# Nanobody mutations against a deazaflavin-dependent nitroreductase

The nanobody covered a largely hydrophobic surface of the deazaflavin-dependent nitroreductase, running from the N-terminal helix and the loop after it, across neighbouring strands, to a helix late in the chain. All structures and outcomes here were computed, and none was tested experimentally.

Target sequence: MSSFNEDVIAEFRANEGRVGGPFDGVPLLLLTTTGRRSGLPRTLPLGTITDGDSFVIAASDSGADKPPLWLANLEADPRATIEVGTRTMSVRARIEASGPERDRLYAALVKAMPPFADYEAKTTRLISVVVLTETADAENA

Starting nanobody: QLQLVESGGGLVQAGGSMRLSCAASRNIDKYLIGWHRQAPGKQRELVAKIGGKFTEYADSVKGRFTISRDNTKNTVYLQMNSLKVEDTAVYYCAAARGFGGWSYWGQGTQVTVSS

The two are predicted to dock like this:
């Protein structure tokens, strides 16, 4: 039996980055990070916006009080891969945990995906925002 | 404003079955719907979720509980089989959009499993 994320990833890849149901009309990417403990790749779907040439995601974990594990993976190794539409690209993560830039980017996420407004109202932690920028050395940096 | 109303709770003997319903005030095709429960003295936990064709279950209920949706009635069900005393809790229906948080909550329905 495949997991929820595995099924979403499969539909993403089969449908040029589009996923129906609760994700219909939601801009998505797949993020692959290196597991901090295992060293193995970990892939998951996330809602995203663009900011200039970069992609922006939030470390919200569906409103959980703990940050998602992928944030810890990026803290340990900021190199990652994303899939957007039919494109796959190597990226480097910049984590905005607090401050005016985090606030600006989170507001942009809320504007694009209004349900994100409810996360900060329901959690005791400030939600980190991650900026993903394509690297020039792409494949094996 | 999305409203959610739970029904179907009550008293049941261990080993028994019960079906909970979550009726939504409007179409839920773009929502992730989750059943949560809170036992006395415990934190609220997600039990099962459904969005479109995608489902997931907490390990503690896998194989015993089934979440489903009636495409025509804006209603989500939780079929609970092989009930245990530790399943005793208030069960809440909640809704989220996309990767948003659980923004809409029902009032809860009590499930009591007696030995």
């Amino acid at each position: 039996m495949s997991s929820f994320n595995e099924d979403v990833i499969a539909e993403f890849r089969a449908n040029e980055g589009r996923v129906g149901g609760p994700f219909d009309g939601v801009p998505l990417l797949l993020l692959t990070t290196t597991g901090r403990r295992s060293g193995l790749p970990r892939t998951l779907p996330l809602g995203t916006i663009t900011d200039g040439d970069s992609f922006v995601i939030a470390a919200s974990d569906s409103g959980a009080d703990k940050p998602p594990l992928w944030l810890a993976n990026l803290e340990a190794d900021p190199r990652a891969t994303i899939e957007v539409g039919t494109r796959t690209m190597s990226v480097r993560a910049r984590i905005e945990a607090s401050g005016p830039e985090r606030d600006r980017l989170y507001a942009a996420l809320v504007k694009a995906m209004p349900p994100f407004a409810d996360y900060e109202a329901k959690t005791t932690r400030l939600i980190s925002v991650v900026v993903l920028t394509e690297t020039a050395d792409a494949e094996n940096a | 404003q999305l409203q959610l109303v739970e029904s179907g709770g009550g008293l049941v003997q261990a080993g028994g079955s019960m079906r909970l319903s979550c009726a939504a005030s409007r179409n839920i095709d773009k929502y992730l719907i989750g059943w949560h429960r809170q036992a006395p003295g415990k934190q609220r936990e997600l039990v099962a979720k459904i969005g479109g064709k995608f489902t997931e279950y907490a390990d503690s209920v896998k194989g015993r509980f089934t979440i489903s949706r009636d495409n025509t009635k804006n209603t989500v069900y939780l079929q609970m089989n092989s009930l245990k005393v530790e399943d005793t809790a208030v069960y809440y229906c909640a809704a989220a959009r996309g990767f948003g948080g659980w923004s809409y909550w029902g009032q809860g329905t009590q499930v009591t499993v007696s030995s």

Numbering is sequential along each chain, not by an antibody scheme. Initially, binder F54 in CDR2 rested against the target's first helix, while K53 paired with target E11. In CDR3, F99 lay among target F23, V26, L28, P45, L46, G47 and F116.

## G51V

G51V, in CDR2, made predicted binding much weaker. The glycine had only grazed target P22, and the mutant could not be placed reliably on the target. Valine may have been too bulky, or unable to adopt glycine's backbone shape.

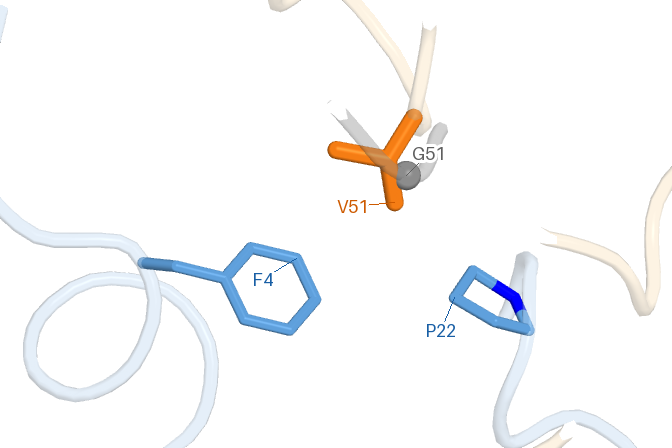
G51V beside target F4 and P22, with the old residue gray, the new one orange and the target's residues blue. Throughout, dashed lines are the polar contacts of just the one model drawn; the text counts only contacts that most of the models share.

## G98Y+F99N

The CDR3 pair G98Y+F99N was predicted to be tolerated, without gain, and was not kept. Y98 exchanged glycine's backbone hydrogen bond to target P22 for packing against target V26, M113, P115 and F116. N99 lost most of the phenylalanine's hydrophobic contacts but still met target L46 and hydrogen-bonded to G47 and S60. Binder L32 and W102 also gained contacts, so gains and losses may have cancelled.

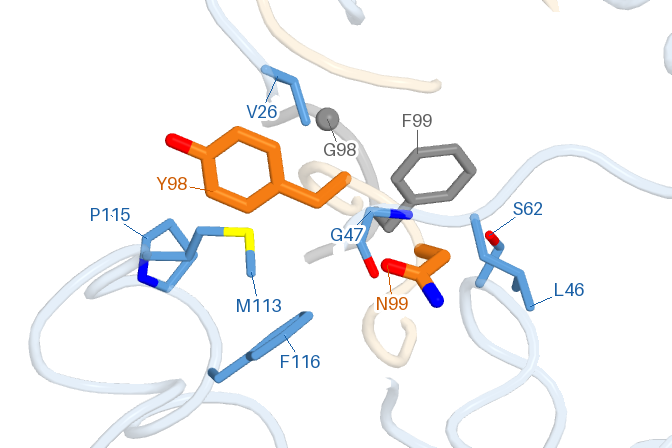
G98Y+F99N with target V26, L46, G47, M113, P115 and F116.

## Y31L

Predicted binding was stronger with Y31L, which became the best design so far. Both side chains at this CDR1 position merely brushed target P22, so the contacts did not explain the improvement.

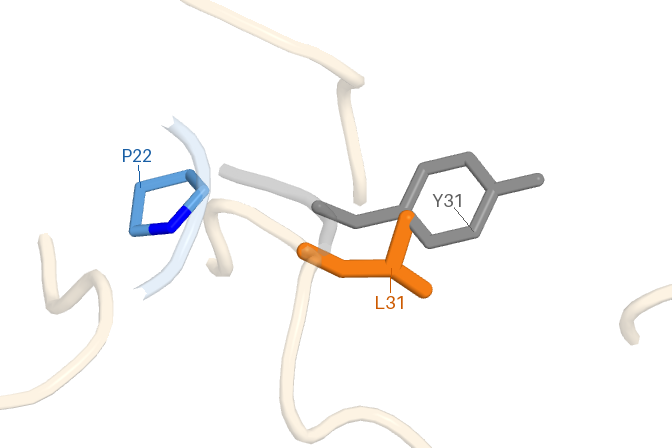
Y31L beside target P22.

## F54Y+G101P

F54Y+G101P left predicted binding about unchanged and was set aside. Y54 hydrogen-bonded to target E11 but lost the phenylalanine's contacts with target V19 and F23, and binder K53 lost its salt bridge to E11. In CDR3, P101 settled against target D118, Y119 and K122, where glycine had made little contact. The two mutations may have had opposing effects.

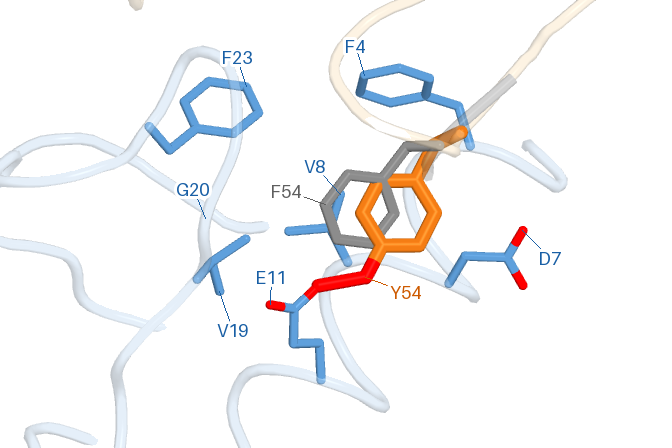
F54Y with target F4, D7, V8, E11, V19 and F23.

## K30H+F54W

Together, K30H+F54W were predicted to be severely damaging, and no dependable complex emerged. Mostly uncharged histidine would poorly replace K30 in its salt bridge with target D24, and tryptophan might not fit the phenylalanine's place against the first helix. Either could have been responsible.

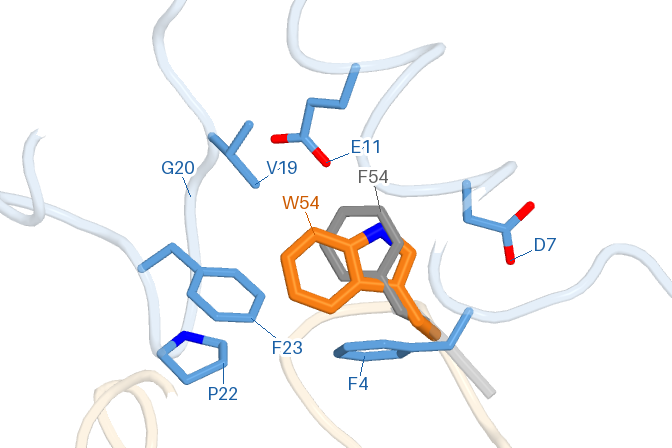
F54W with target F4, D7, E11, V19 and F23.

## E56M+G101Y

With E56M+G101Y, predicted binding was far weaker and the nanobody's position became uncertain. Binder E56 had lain against target F4 and hydrogen-bonded to its backbone, a bond methionine is ill suited to make. Tyrosine added a large ring where glycine had skimmed target S62, Y119 and K122. The two effects could not be separated.

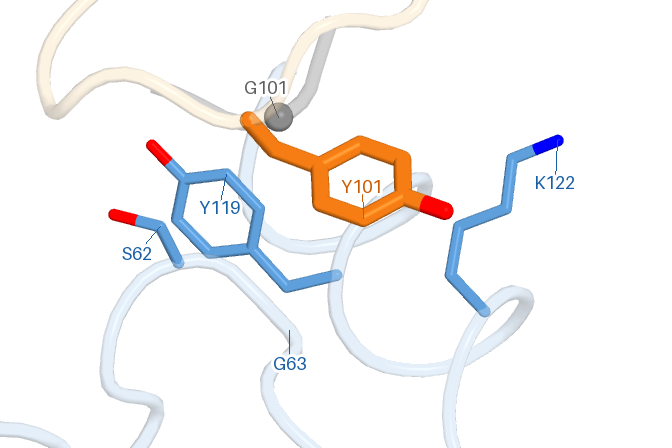
G101Y near target S62, G63, Y119 and K122.

## L32Y

L32Y was predicted to be highly damaging. The CDR1 leucine had made hydrophobic contact with target F4, whereas the mutant had no reliable bound arrangement. The space beside F4 was probably too tight for a longer, rigid side chain with a polar tip.

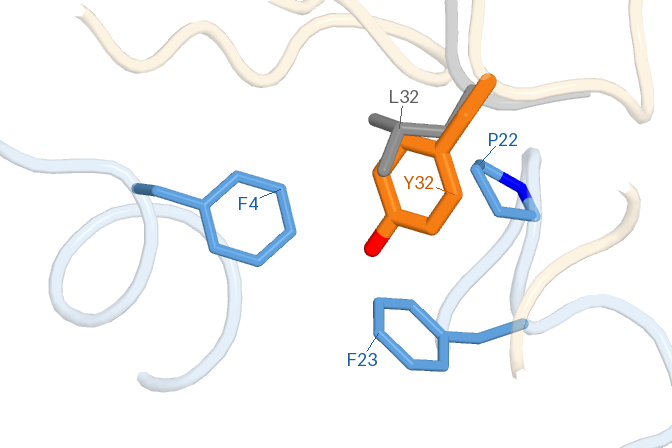
L32Y with target F4, P22 and F23.

## G98P

G98P was predicted to be advantageous and joined Y31L in the best design so far. Glycine had only light contact with target P22 and F23 in the preceding design, while proline packed against both. Binder L32 also reached target P22, although K30 lost its packing against target D24. The proline ring plausibly added a matching nonpolar surface while stiffening CDR3.

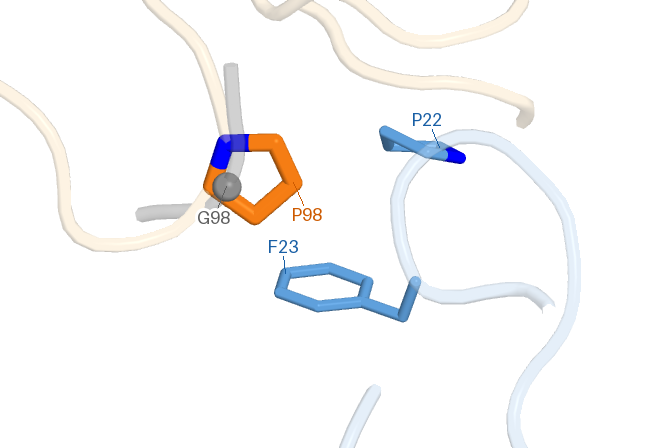
G98P beside target P22 and F23.

## G51S

Predicted binding became much weaker with G51S. Glycine had sat just within reach of target F4 and P22, and the mutant yielded no trustworthy complex. Since serine is small, the result suggested that this position had little room for any side chain.

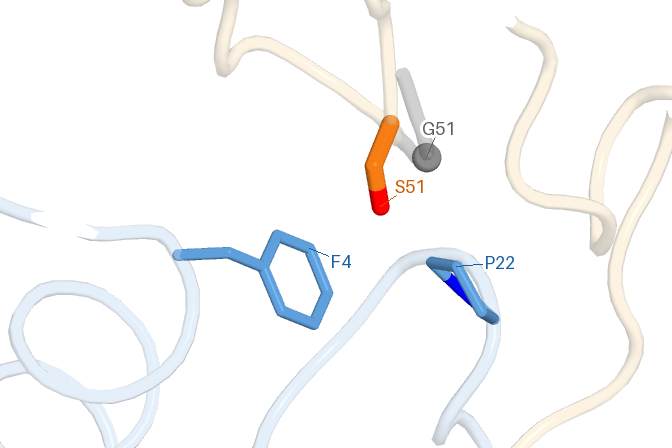
G51S near target F4 and P22.

## G51D

The prediction for G51D was also severely damaging, with no well-defined binding mode. A charge near the nonpolar target F4 and P22 could be costly, but valine and serine had fared similarly without one. Loss of glycine's small size or backbone freedom was the likelier common cause.

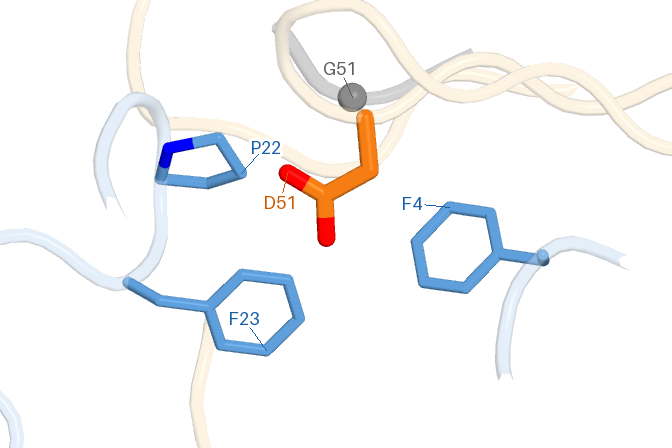
G51D overlaid on the earlier design's pose, with target F4, P22 and F23.

## E56Y+S103G

E56Y+S103G gave far weaker predicted binding and no credible placement. Binder E56 had contacted target S3 and F4, including the bond to the F4 backbone, whereas S103 had scarcely reached target D118 and K122. Both mutants lacking E56 thus fared badly, though each carried a second mutation.

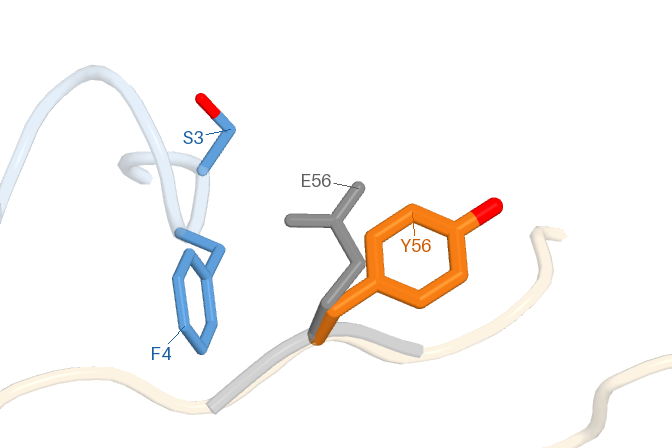
E56Y overlaid on the earlier design's pose, with target S3 and F4.

## F54Y

On its own, F54Y was predicted to be strongly damaging. Tyrosine kept the packing against target F4, D7, V8, V19 and F23, and hydrogen-bonded to target E11 instead of packing against it. So small a change in contacts did not explain the loss, although partly burying a hydroxyl may have been costly. In the earlier pair, G101P might have masked such a penalty.

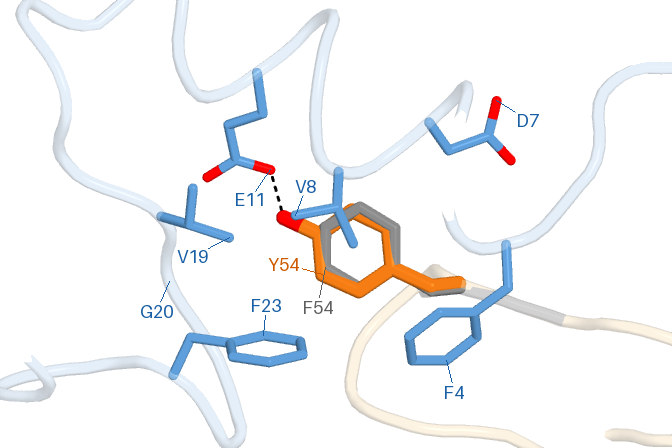
F54Y among target F4, D7, V8, E11, V19 and F23.

## D29Q+R97Y

D29Q+R97Y made little difference to predicted binding and was not carried forward. Binder position 29 stayed at the fringe of target G21 and P22. Y97 preserved the arginine's packing against target P115 but lost its salt bridge to target D118, suggesting that this charge pair was dispensable.

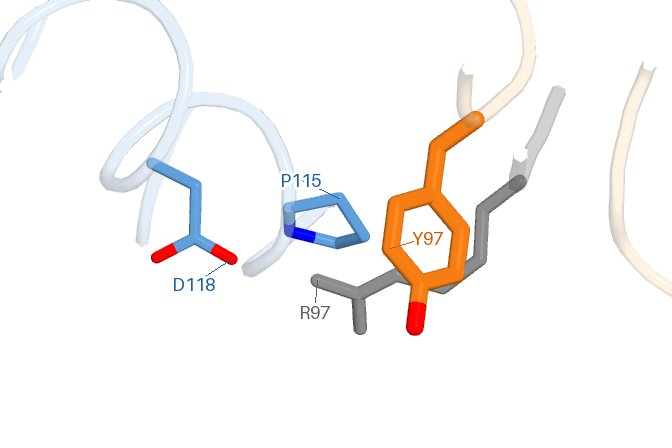
R97Y beside target P115 and D118.

## L31W+F99Y

Predicted binding was far weaker for L31W+F99Y, and the complex was left poorly defined. Binder L31 had hardly met target P22, whereas F99 had nestled among target F23, V26, L28, L46 and G47. A hydroxyl may have suited that nonpolar pocket badly, but the bulky tryptophan could also have been responsible.

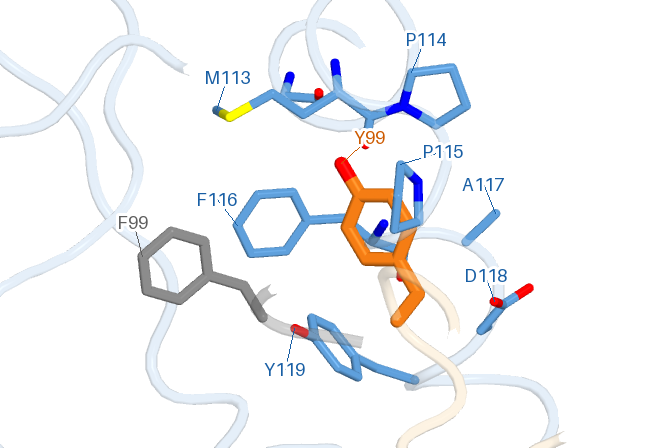
F99Y overlaid on the earlier design's pose, with target M113, P115, F116 and Y119.

## L31Y+G101P

L31Y+G101P strengthened predicted binding and became the best design so far, with G98P retained. Position 31 returned to its starting tyrosine, still only brushing target P22. P101 lay against target D118, Y119 and K122, a helix surface that glycine had barely reached. The contacts pointed toward proline as the source of the gain, but it was never tried alone.

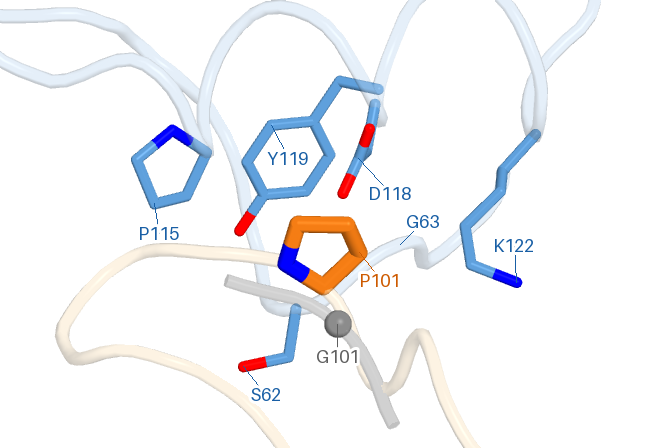
G101P with target P115, D118, Y119 and K122.

## L32I+G100L

The pair L32I+G100L was predicted to be advantageous, and both mutations were kept. I32 preserved leucine's contacts with target F4 and P22. L100 replaced glycine's backbone hydrogen bond to target Y119 with packing against target P115, F116 and Y119. Nearby, the backbone bond of binder F99 moved from target Y119 to S60, F99 lost contact with target V26, and P101 drew away from target D118. Covering the hydrophobic helix face may have outweighed these losses, though isoleucine could have contributed too.

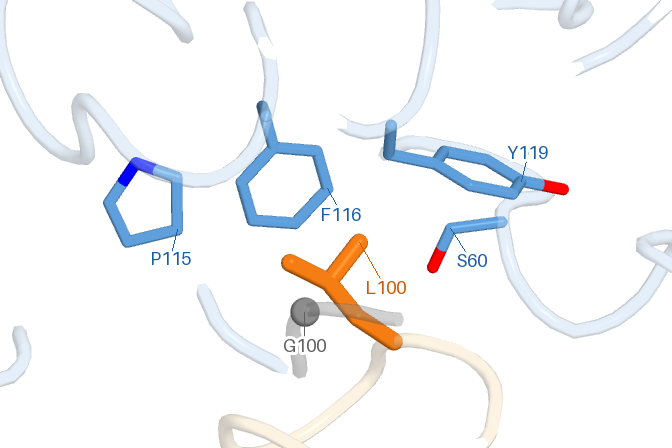
G100L with target S60, P115, F116 and Y119.

## D29N

D29N was predicted to be tolerated but brought no gain, and aspartate stayed. Either residue only skirted target G21 and P22, so the charge at this CDR1 position appeared to matter little.

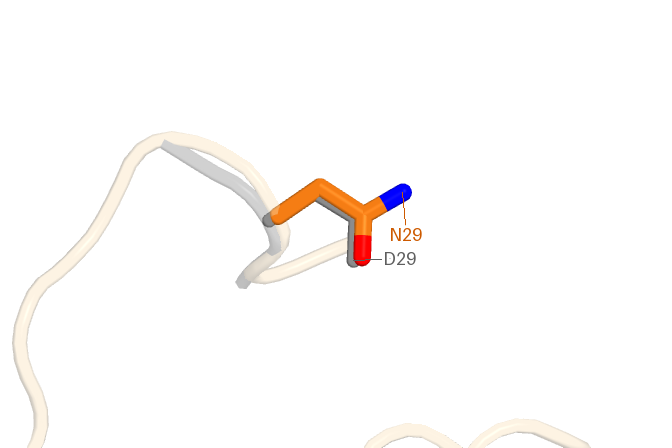
D29N, with no target residue close enough to be drawn.

## The final design and what the predictions favored

The best design overall carried L32I+G98P+G100L+P101 in place of the starting residues, the last from G101P. Its predicted binding was far stronger than that of the start, and its interface was modelled with confidence.

Final nanobody: QLQLVESGGGLVQAGGSMRLSCAASRNIDKYIIGWHRQAPGKQRELVAKIGGKFTEYADSVKGRFTISRDNTKNTVYLQMNSLKVEDTAVYYCAAARPFLPWSYWGQGTQVTVSS

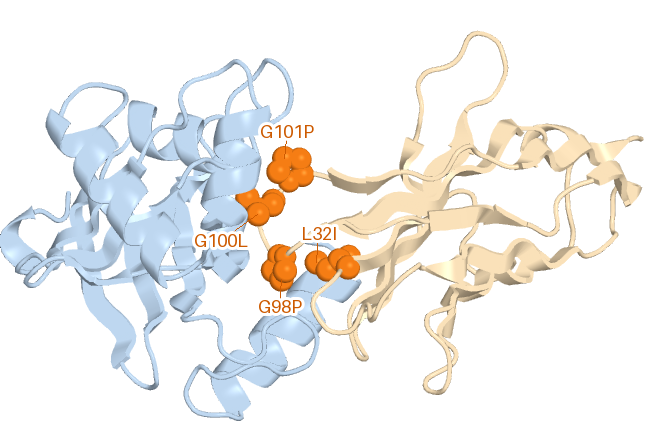
The final complex, with the target pale blue, the binder pale orange and side chains that differ from the start as orange spheres.

The predictions favored closely fitting nonpolar side chains. Two binder phenylalanines carried much of the interface: F54 against the first helix and following loop, and F99 in the pocket around target F23, L28 and L46. Around them, the preferred combination was an aliphatic residue at binder position 32 against target F4 and P22, proline at 98 against target P22 and F23, and leucine at 100 with proline at 101 on the helix bearing target Y119. Polar contacts completed the site, with binder K53 paired to target E11 and E56 bonded to target S2.

The predictions argued against replacing binder G51 or placing tyrosine at 32 or 54. Tryptophan at 31 or 54, tyrosine at 99 or 101, and loss of E56 were also suspect, though tried only in pairs. Binder positions 29 and 97 appeared more forgiving.